# Designing a nanobody against a SERF-like bacterial protein

The target is the small EDRK-rich factor-like N-terminal domain-containing protein from *Flavilitoribacter nigricans*; the sequence shown may be one domain of it.

Target sequence: MAASAQTATPKVADRQVNQQKRIIKGAKDGEVSKKEAVRLERQQKRINRSKKRAKADGEVTKKERAKLHARQNKASRNIKRAKKNNN

Starting nanobody, numbered sequentially along the chain: QVQLAETGGGLVQPGGARTLSCAASESVSNFYLTGWYRQAPGKPRELVAEIYSVGVTNYGDSLKGRFTISRDNAANTVNLQMNNLAPEDTALYYCNADLFRDDRLREYWGQGTQVTVSS

In silico complex, binder last:
């Protein structure tokens, strides 16, 4: 049995947890304001809805996965931008 | 000041189940992040489960499937359902919550409730 196949690529859910941790850390350090945290969480909510829609069809297509990663890439840039704006 | 109170601890038989509840002095809908941690004697405190305001959950290693975190807005609690308990789950379980105060996210802890799984 290939012991490491499940650990070779991060899942979309794992990326979202990491982005939540980045927002939390910024909000605790004072680098992300309450207003910015609310805005960033709305974007996270959109990612959740897109995930649920894609999985409801039974299998996530290559195109759907690319769209999810594009949304997550934009979320990552927005978190970084929010931290700079409070500085 | 936010106060958190854990209930539901006690002695449990191996294979048993238990629900821990965290009651809060403020609406749980205001919590940005809330969760459960545990600490066994001689071990570091570790994450058991957490739930973000947007509903995303995260679990400690190998606990997903046995443990489930949920938020009950009507009862104003954050609950941890634990199934198939084993002696290694024996620990002091703490509720934790983050919410904004003065435009800064602040962290609050309960005093803990003991869960003991007999061997």
């Amino acid at each position: 049995m290939a012991a490491s196949a499940q650990t070779a690529t991060p899942k979309v859910a794992d990326r979202q947890v990491n982005q939540q941790k980045r927002i939390i850390k910024g909000a605790k350090d004072g680098e992300v304001s309450k207003k910015e945290a609310v805005r960033l969480e709305r974007q996270q909510k959109r990612i959740n809805r897109s995930k649920k829609r894609a999985k409801a069809d039974g299998e996530v297509t290559k195109k759907e996965r690319a769209k999810l990663h594009a949304r997550q890439n934009k979320a990552s840039r927005n978190i970084k931008r929010a931290k700079k704006n409070n500085n | 000041q936010v106060q958190l109170a854990e209930t539901g601890g006690g002695l449990v038989q191996p294979g048993g189940a238990r629900t821990l509840s965290c009651a809060a002095s403020e609406s749980v809908s205001n919590f940005y992040l809330t969760g459960w941690y545990r600490q066994a004697p001689g071990k570091p405190r570790e994450l058991v489960a957490e739930i973000y305001s947007v509903g995303v959950t995260n679990y400690g290693d190998s606990l997903k499937g046995r443990f489930t975190i949920s938020r009950d807005n009507a009862a104003n609690t954050v609950n941890l359902q634990m199934n198939n308990l084993a002696p290694e789950d024996t620990a002091l379980y703490y509720c934790n919550a983050d919410l904004f105060r003065d435009d800064r996210l602040r962290e609050y802890w309960g005093q803990g409730t003991q869960v003991t799984v007999s061997s």

Every structure here is a computer-generated model, and every binding effect is a prediction from scoring the modelled interface, not a measurement.

## 1. Isoleucine in place of Tyr32

Our model suggested that isoleucine in place of Tyr32, in CDR1, enhanced recognition of the target. The binder's Tyr32 had packed against Ile24 and Glu41 of the target; Ile32 kept only Ile24. Two hydrogen bonds in CDR3 also disappeared from the model, one from Asp103 to the backbone of target Lys34 and one between the backbones of Leu105 and target Ala27. The contacts therefore don't explain the gain, though a compact greasy side chain is a natural partner for Ile24. The edit was carried forward into the template.

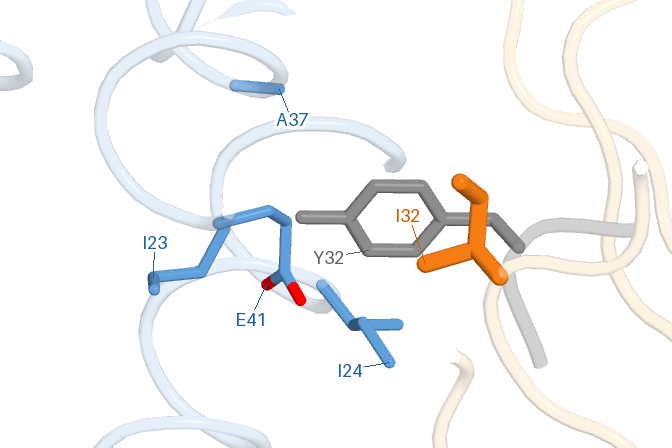
Isoleucine in place of Tyr32, with the old side chain in gray, the new one in orange and target residues Ile23, Ile24, Ala37 and Glu41 in blue. In every panel, a dashed line is a polar contact in that particular model; the discussion ignores those that don't recur across predictions.

## 2. Leucine in place of Asp103

Asp103 to leucine, in the binder's CDR3: this edit was predicted to weaken binding to the target severely. In the template, Asp103 only grazed target Lys34. With Leu103, the model could not place the residue with confidence, so no new contacts can be read from it. One possible reason is the loss of a negative charge close to a lysine. The template kept Asp103.

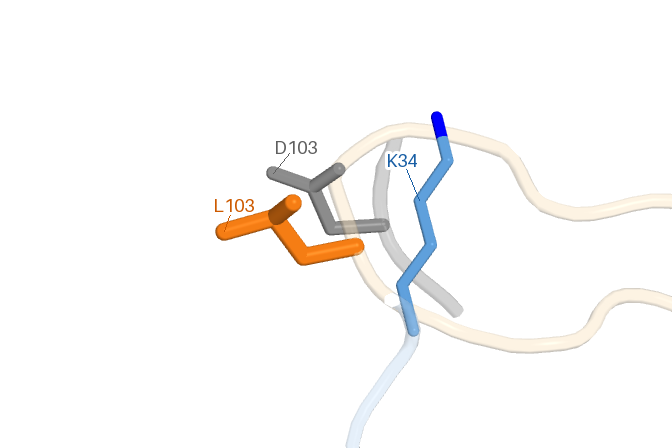
Leucine in place of Asp103, shown near target Lys34.

## 3. Arginine in place of Val54

Basically, arginine in place of Val54 pushed predicted binding sharply downward. Val54 sits in CDR2, where it packed against target residues Glu41, Gln44 and Lys45, while its backbone hydrogen-bonded to Asn48. The model gave no trustworthy placement for Arg54. A likely problem is that the edit put a long, positively charged side chain where a small greasy one had sat, with the like-charged Lys45 close by. The template kept Val54.

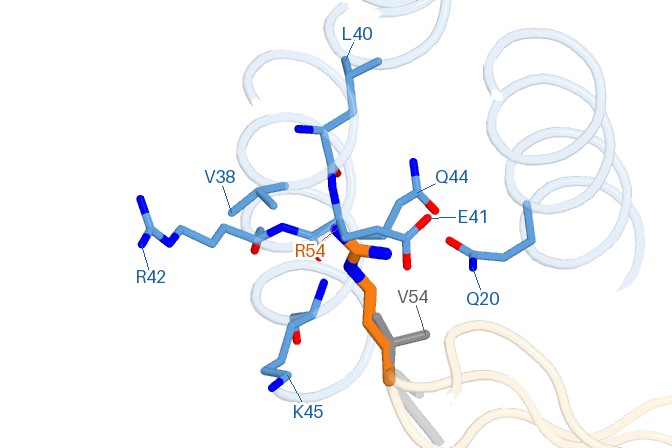
Arginine in place of Val54, with the variant laid onto the earlier design's pose, near target residues Gln20, Val38, Leu40, Glu41, Arg42, Gln44 and Lys45.

## 4. Proline in place of Glu50

Introduced into this binder, proline in place of Glu50 was predicted to be a setback for binding. Glu50, at the start of CDR2, had only a marginal contact with target Lys21, and Pro50 had no lasting contact with the target at all. The edit removed a negative charge near a lysine, which may account for part of the loss. The template kept Glu50.

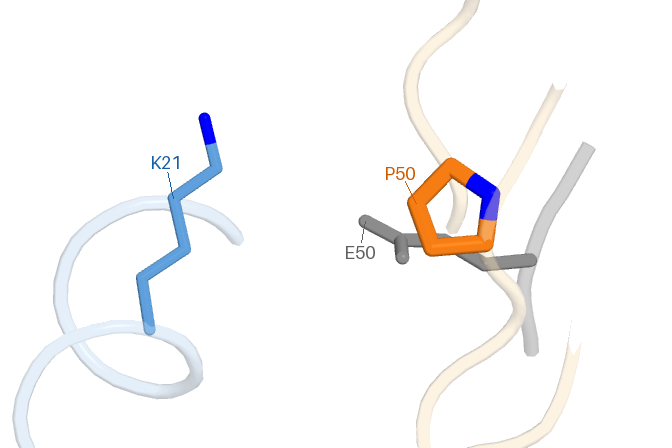
Proline in place of Glu50, shown near target Lys21.

## 5. Tryptophan in place of Asn58

Our model suggested that tryptophan in place of Asn58 hindered recognition of the target. Asn58 lies at the far end of CDR2 and packed against target Val17. Trp58 packed against the same valine, so the listed contacts don't show where the loss came from. The much larger side chain may simply have fitted less well there. The template kept Asn58.

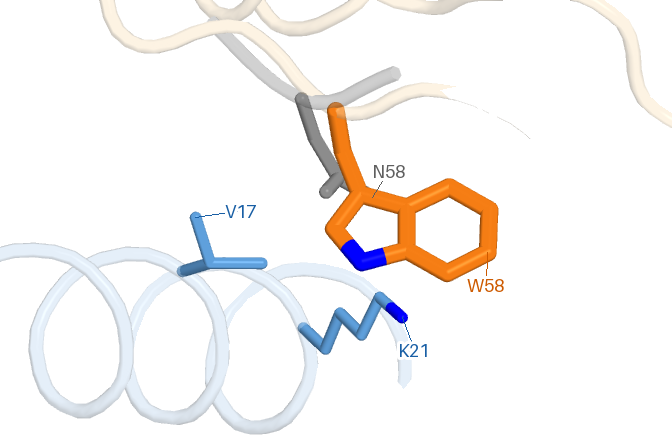
Tryptophan in place of Asn58, shown near target residues Val17 and Lys21.

## 6. Leucine in place of Asn58

Asn58 to leucine, at the same CDR2 position: this edit, too, was predicted to weaken binding to the target. Here the contact did change. Leu58 no longer packed against target Val17 and made only a glancing contact with Lys21. Leucine is close to asparagine in size but not polar, so polarity may matter at this position as well as bulk. The template still kept Asn58.

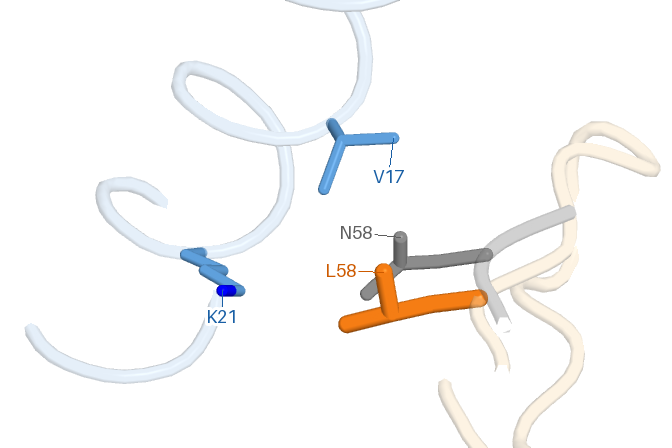
Leucine in place of Asn58, shown near target residues Val17 and Lys21.

## 7. Glutamine in place of Gly55

Basically, glutamine in place of Gly55 pushed predicted binding nowhere. Gly55, in CDR2, lay at the fringe of the interface, with only a slight contact to target Asn48. Gln55 made the same slight contact. The added polar side chain apparently found nothing further to hold, which fits the flat result. The edit was not adopted, and the template kept Gly55.

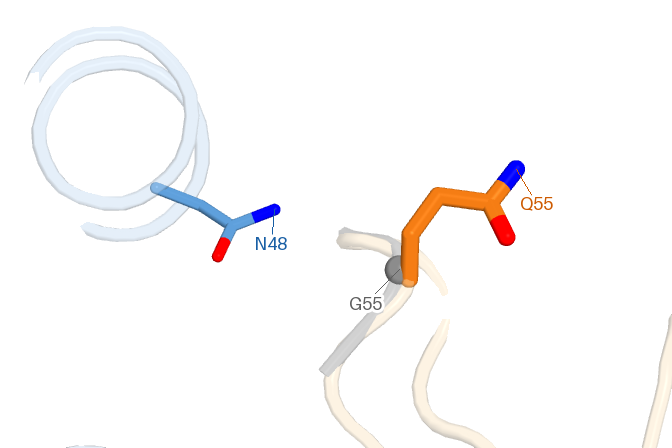
Glutamine in place of Gly55, shown near target Asn48.

## 8. Histidine in place of Tyr52

Introduced into this binder, histidine in place of Tyr52 was predicted to be a severe setback for binding. Tyr52, in CDR2, packed against target residues Gln20 and Ile24. The model could not settle on a position for His52, so its contacts are unknown. Histidine has a smaller and more polar ring than tyrosine, probably a poorer match for the greasy side chain of Ile24. The template kept Tyr52.

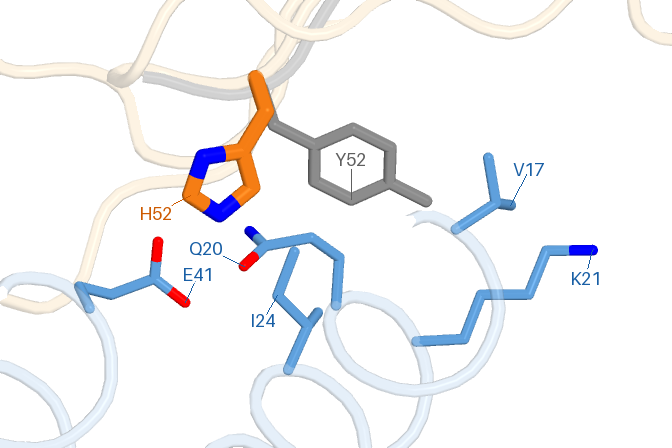
Histidine in place of Tyr52, with the variant laid onto the earlier design's pose, near target residues Val17, Gln20, Lys21, Ile24 and Glu41.

## 9. Tryptophan in place of Leu105

Our model suggested that tryptophan in place of Leu105 strongly hindered recognition of the target. Leu105, in CDR3, had packed against target residues Ile24, Ala27 and Lys28. In the variant the whole pose moved, and Trp105 lay instead against Gln20, Gln44, Lys45 and Asn48. The shift reached other binder residues: Ile32 exchanged Ile24 for Glu41, and Phe100 lost Ala37. Tryptophan was probably too big for the space leucine had filled. The template kept Leu105.

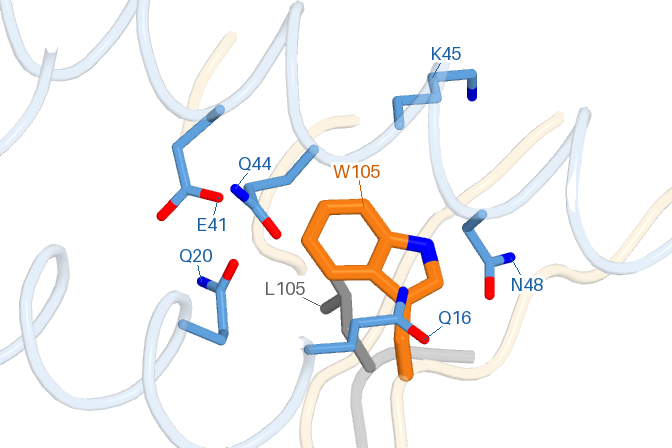
Tryptophan in place of Leu105, with the old binder laid onto the new pose, near target residues Gln16, Gln20, Glu41, Gln44, Lys45 and Asn48.

## 10. Phenylalanine in place of Leu105

Leu105 to phenylalanine, again in CDR3: this edit was predicted to weaken binding to the target by a wide margin. The template's leucine still packed against target residues Ile24, Ala27 and Lys28, but the model could not position Phe105 reliably. Phenylalanine is as greasy as leucine, so size is the likelier difficulty, as it seemed to be with tryptophan. The template kept Leu105.

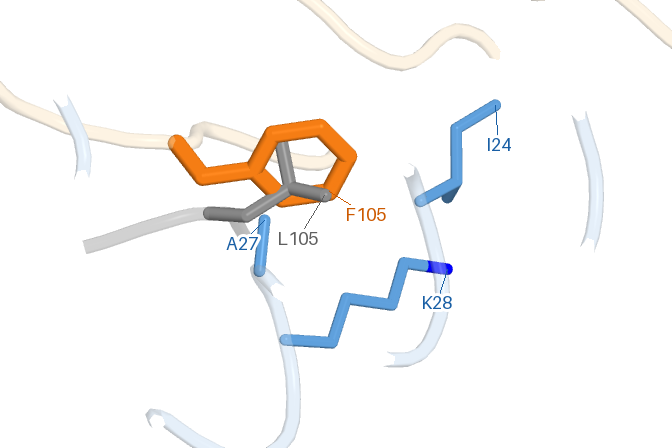
Phenylalanine in place of Leu105, shown near target residues Ile24, Ala27 and Lys28.

## 11. Glycine in place of Asp102

Basically, glycine in place of Asp102 pushed predicted binding upward. Asp102, in CDR3, had no lasting contact with the target, and Gly102 just touched target Lys34. The clearer change was next door. Asp103 now packed against target Ser33, and its side chain hydrogen-bonded to the backbone of Lys34. Removing a side chain at 102 may have made room for its neighbor to come closer. The edit was carried forward, so the template now had Ile32 and Gly102.

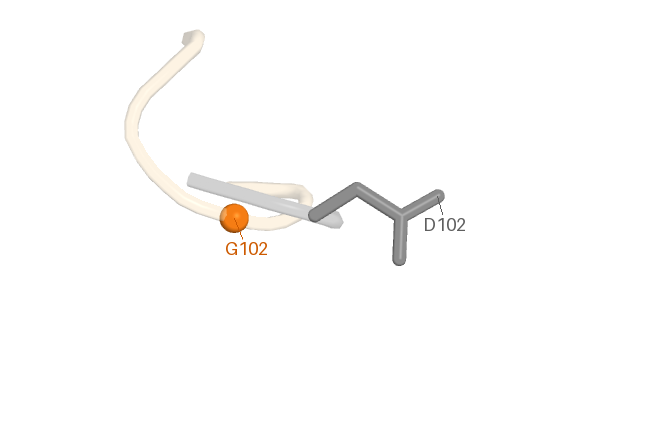
Glycine in place of Asp102, where no target residue is close enough to be drawn.

## 12. Leucine in place of Ile32

Introduced into this binder, leucine in place of Ile32 was predicted to be an improvement for binding. Ile32 was itself an earlier edit in CDR1. Both side chains packed against target Ile24, as expected of two greasy residues of equal size. The visible difference lay in CDR3, where the backbones of Leu105 and target Ala27 were hydrogen-bonded again. How the edit at 32 would have brought that about is not clear from the contacts. Leu32 was carried forward into the template.

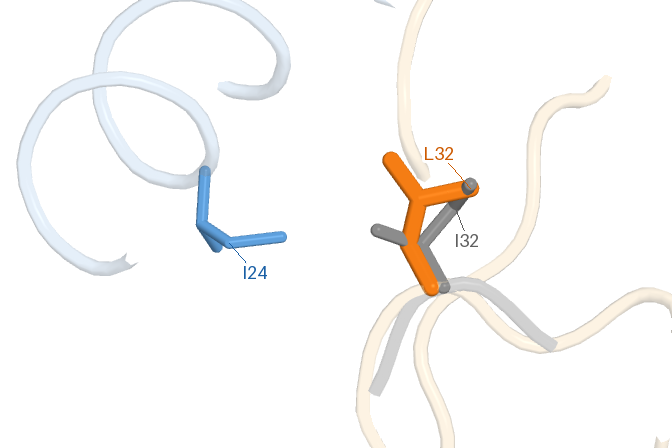
Leucine in place of Ile32, shown near target Ile24.

## 13. Isoleucine in place of Val54

Our model suggested that isoleucine in place of Val54 did not noticeably affect recognition of the target. Val54, in CDR2, packed against target residues Glu41, Gln44 and Lys45. Ile54 kept Gln44 and Lys45, exchanged Glu41 for Gln20, and retained the backbone hydrogen bond to Asn48. One greasy, branched side chain replaced another only slightly smaller, which fits the small effect. The edit was not adopted, and the template kept Val54.

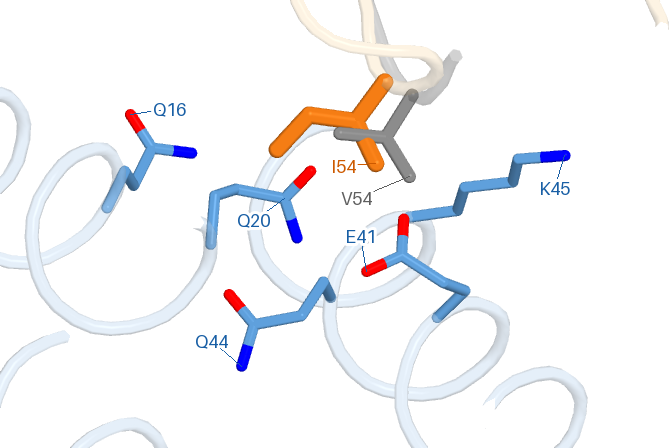
Isoleucine in place of Val54, shown near target residues Gln16, Gln20, Glu41, Gln44 and Lys45.

## 14. Four edits across CDR2 and CDR3

Gly55 to histidine, Val56 to glutamine, Gly102 to glutamate and Arg104 to histidine: together, these edits were predicted to weaken binding to the target drastically. His55 still only brushed target Asn48. Gln56 kept Val17 but lost Gln16. Glu102 lost the light touch on Lys34. Arg104 had packed against Lys28, Asp29 and Gly30, with its side chain hydrogen-bonded to the backbone of Lys28, and His104 kept none of this. Asp103 and Leu105 also lost their hydrogen bonds to the target. The shorter histidine may not reach as far as arginine, but the variant cannot show which edit did the damage. None was carried forward.

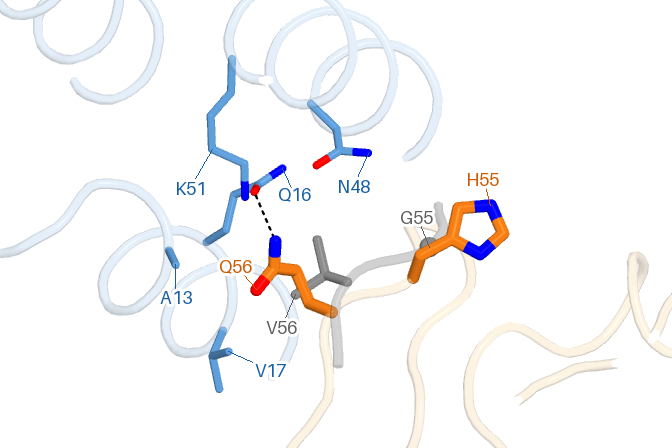
Glutamine in place of Val56 and histidine in place of Gly55, shown near target residues Ala13, Gln16, Val17, Asn48 and Lys51.

## 15. Valine in place of Leu105

Basically, valine in place of Leu105 pushed predicted binding nowhere to speak of. Val105 kept the backbone hydrogen bond to target Ala27 and still packed against Ala27 and Lys28, though it gave up Ile24. Elsewhere, Leu32 gained Glu41 and Tyr52 gained Val17, while Asp103 lost both Ser33 and its hydrogen bond to the backbone of Lys34. A smaller greasy side chain seems to be tolerated here. The template kept Leu105.

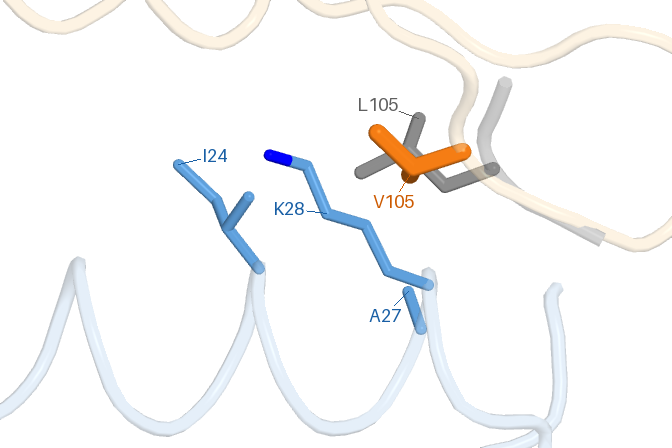
Valine in place of Leu105, shown near target residues Ile24, Ala27 and Lys28.

## 16. Four more edits across CDR2 and CDR3

Introduced into this binder together, leucine in place of Val54, alanine in place of Thr57, aspartate in place of Asn58 and glycine in place of Arg104 were predicted to be a heavy setback for binding. In the template, Val54 and Arg104 made broad contacts, Asn58 packed against target Val17, and Thr57 only skimmed that valine. None of the four new residues could be placed with confidence. Glycine has no side chain to replace arginine's contacts, but the blame cannot be divided among the edits. The template stayed as it was.

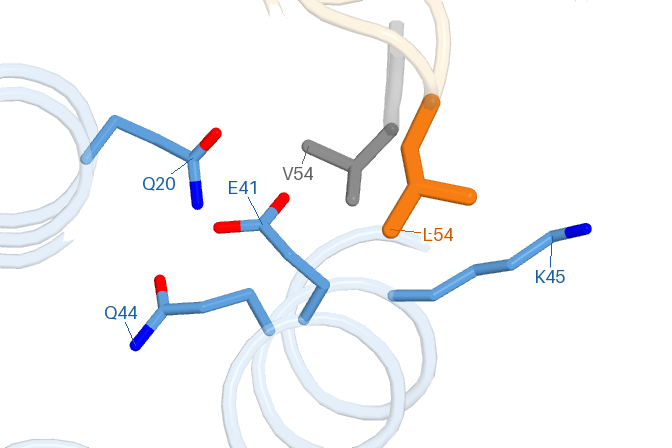
Leucine in place of Val54, with the variant laid onto the earlier design's pose, near target residues Gln20, Glu41, Gln44 and Lys45.

## 17. Tryptophan in place of Tyr52

Our model suggested that tryptophan in place of Tyr52 badly hindered recognition of the target. Tyr52 had packed against target residues Gln20 and Ile24. Trp52 kept Gln20 and added Gln16 and Val17, but lost Ile24. Its CDR2 neighbors were disturbed too: Val54 lost Gln44 and its backbone hydrogen bond to Asn48, and Val56 exchanged Gln16 for Asn48. The larger ring system probably crowded this part of the loop. The template kept Tyr52.

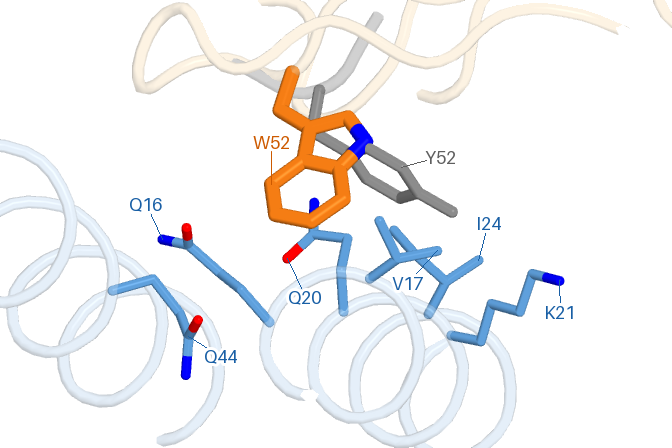
Tryptophan in place of Tyr52, shown near target residues Gln16, Val17, Gln20, Lys21, Ile24 and Gln44.

## 18. Glutamine in place of Phe100

Phe100 to glutamine, in the binder's CDR3: this edit was predicted to weaken binding to the target greatly. Phe100 packed against target residues Ala27, Lys34 and Ala37, and the model offered no dependable position for Gln100. A polar side chain is a poor substitute for a greasy aromatic one beside two alanines, which probably explains the loss. The template kept Phe100.

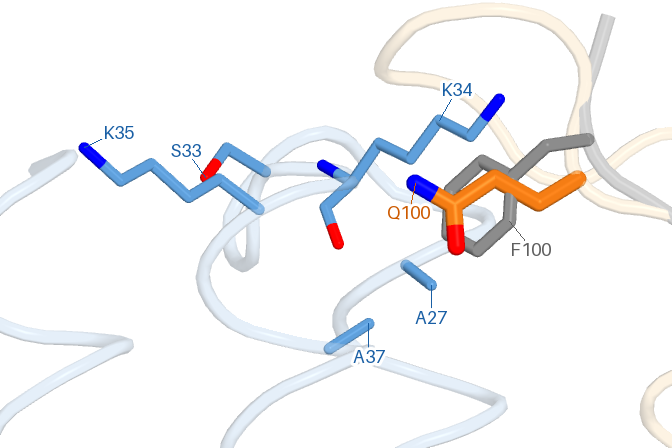
Glutamine in place of Phe100, with the variant laid onto the earlier design's pose, near target residues Ala27, Ser33, Lys34, Lys35 and Ala37.

## 19. Four edits at positions 52, 54, 103 and 105

Basically, phenylalanine in place of Tyr52, isoleucine in place of Val54, leucine in place of Asp103 and valine in place of Leu105 together pushed predicted binding upward. Phe52 packed against target residues Val17, Gln20, Lys21 and Ile24, a wider set than Tyr52 had. Ile54 and Val105 made the same contacts as when each was tried alone. Leu103 packed against Lys34, giving up Ser33 and the hydrogen bond of Asp103. Elsewhere, Glu50 formed a salt bridge with Lys21, and Asp98 gained Ile24. Phe52 was never tested alone, so the gain belongs to the set. All four edits were carried forward.

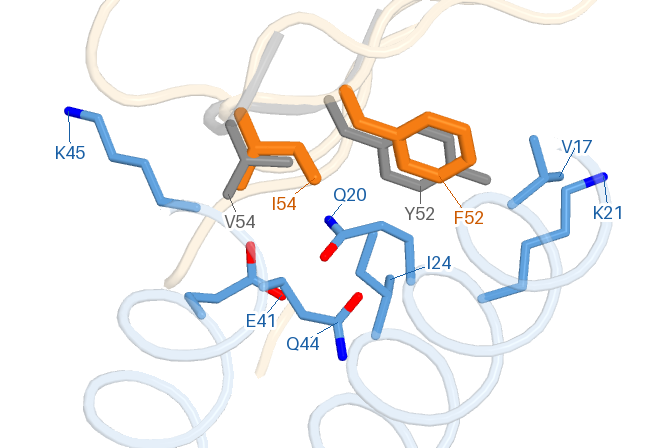
Isoleucine in place of Val54 and phenylalanine in place of Tyr52, shown near target residues Val17, Gln20, Lys21, Ile24, Glu41, Gln44 and Lys45.

## The final design

This last variant was the best overall, with predicted binding far better than the starting design's and a confidently modelled interface. It differs from the start by Leu32, Phe52, Ile54, Gly102, Leu103 and Val105.

Final nanobody sequence: QVQLAETGGGLVQPGGARTLSCAASESVSNFLLTGWYRQAPGKPRELVAEIFSIGVTNYGDSLKGRFTISRDNAANTVNLQMNNLAPEDTALYYCNADLFRGLRVREYWGQGTQVTVSS

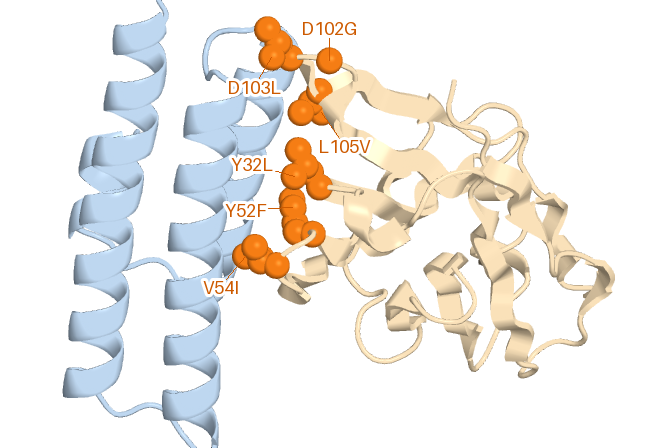
The whole final complex, with the target in pale blue, the binder in pale orange and the side chains that differ from the start as orange spheres.

## What this target wants from a binder

The predictions favor a greasy center surrounded by charged and polar contacts. At position 32, a compact aliphatic residue against target Ile24 did better than tyrosine, and leucine did better than isoleucine. Position 100 needs its aromatic side chain, since glutamine was strongly disfavored. Position 105 accepts leucine or valine but not the larger phenylalanine or tryptophan. Position 54 accepts valine or isoleucine, while arginine looked poor; leucine failed only in company, so it remains open.

Position 52 favors a single aromatic ring of the right size. Tyrosine served well and phenylalanine was part of the best set, whereas histidine and tryptophan were both costly.

The target's lysines invite negative charge. In the final model Glu50 pairs with Lys21, and Asp98 and Glu107 pair with Lys28. Only Glu50 was tested, and replacing it with proline was unfavorable. Position 103 depends on context: leucine was harmful alone in an earlier template, yet acceptable within the final set.

Asn58 is best left alone, as both tryptophan and leucine cost predicted binding. Arg104 is probably worth keeping for its contacts around Lys28, although it was changed only alongside other residues. Glycine suits position 102, and Gly55 gained nothing from a glutamine.

The main things to avoid are oversized side chains at 52, 58 and 105, and polar or charged ones where the binder meets the target's greasy patches.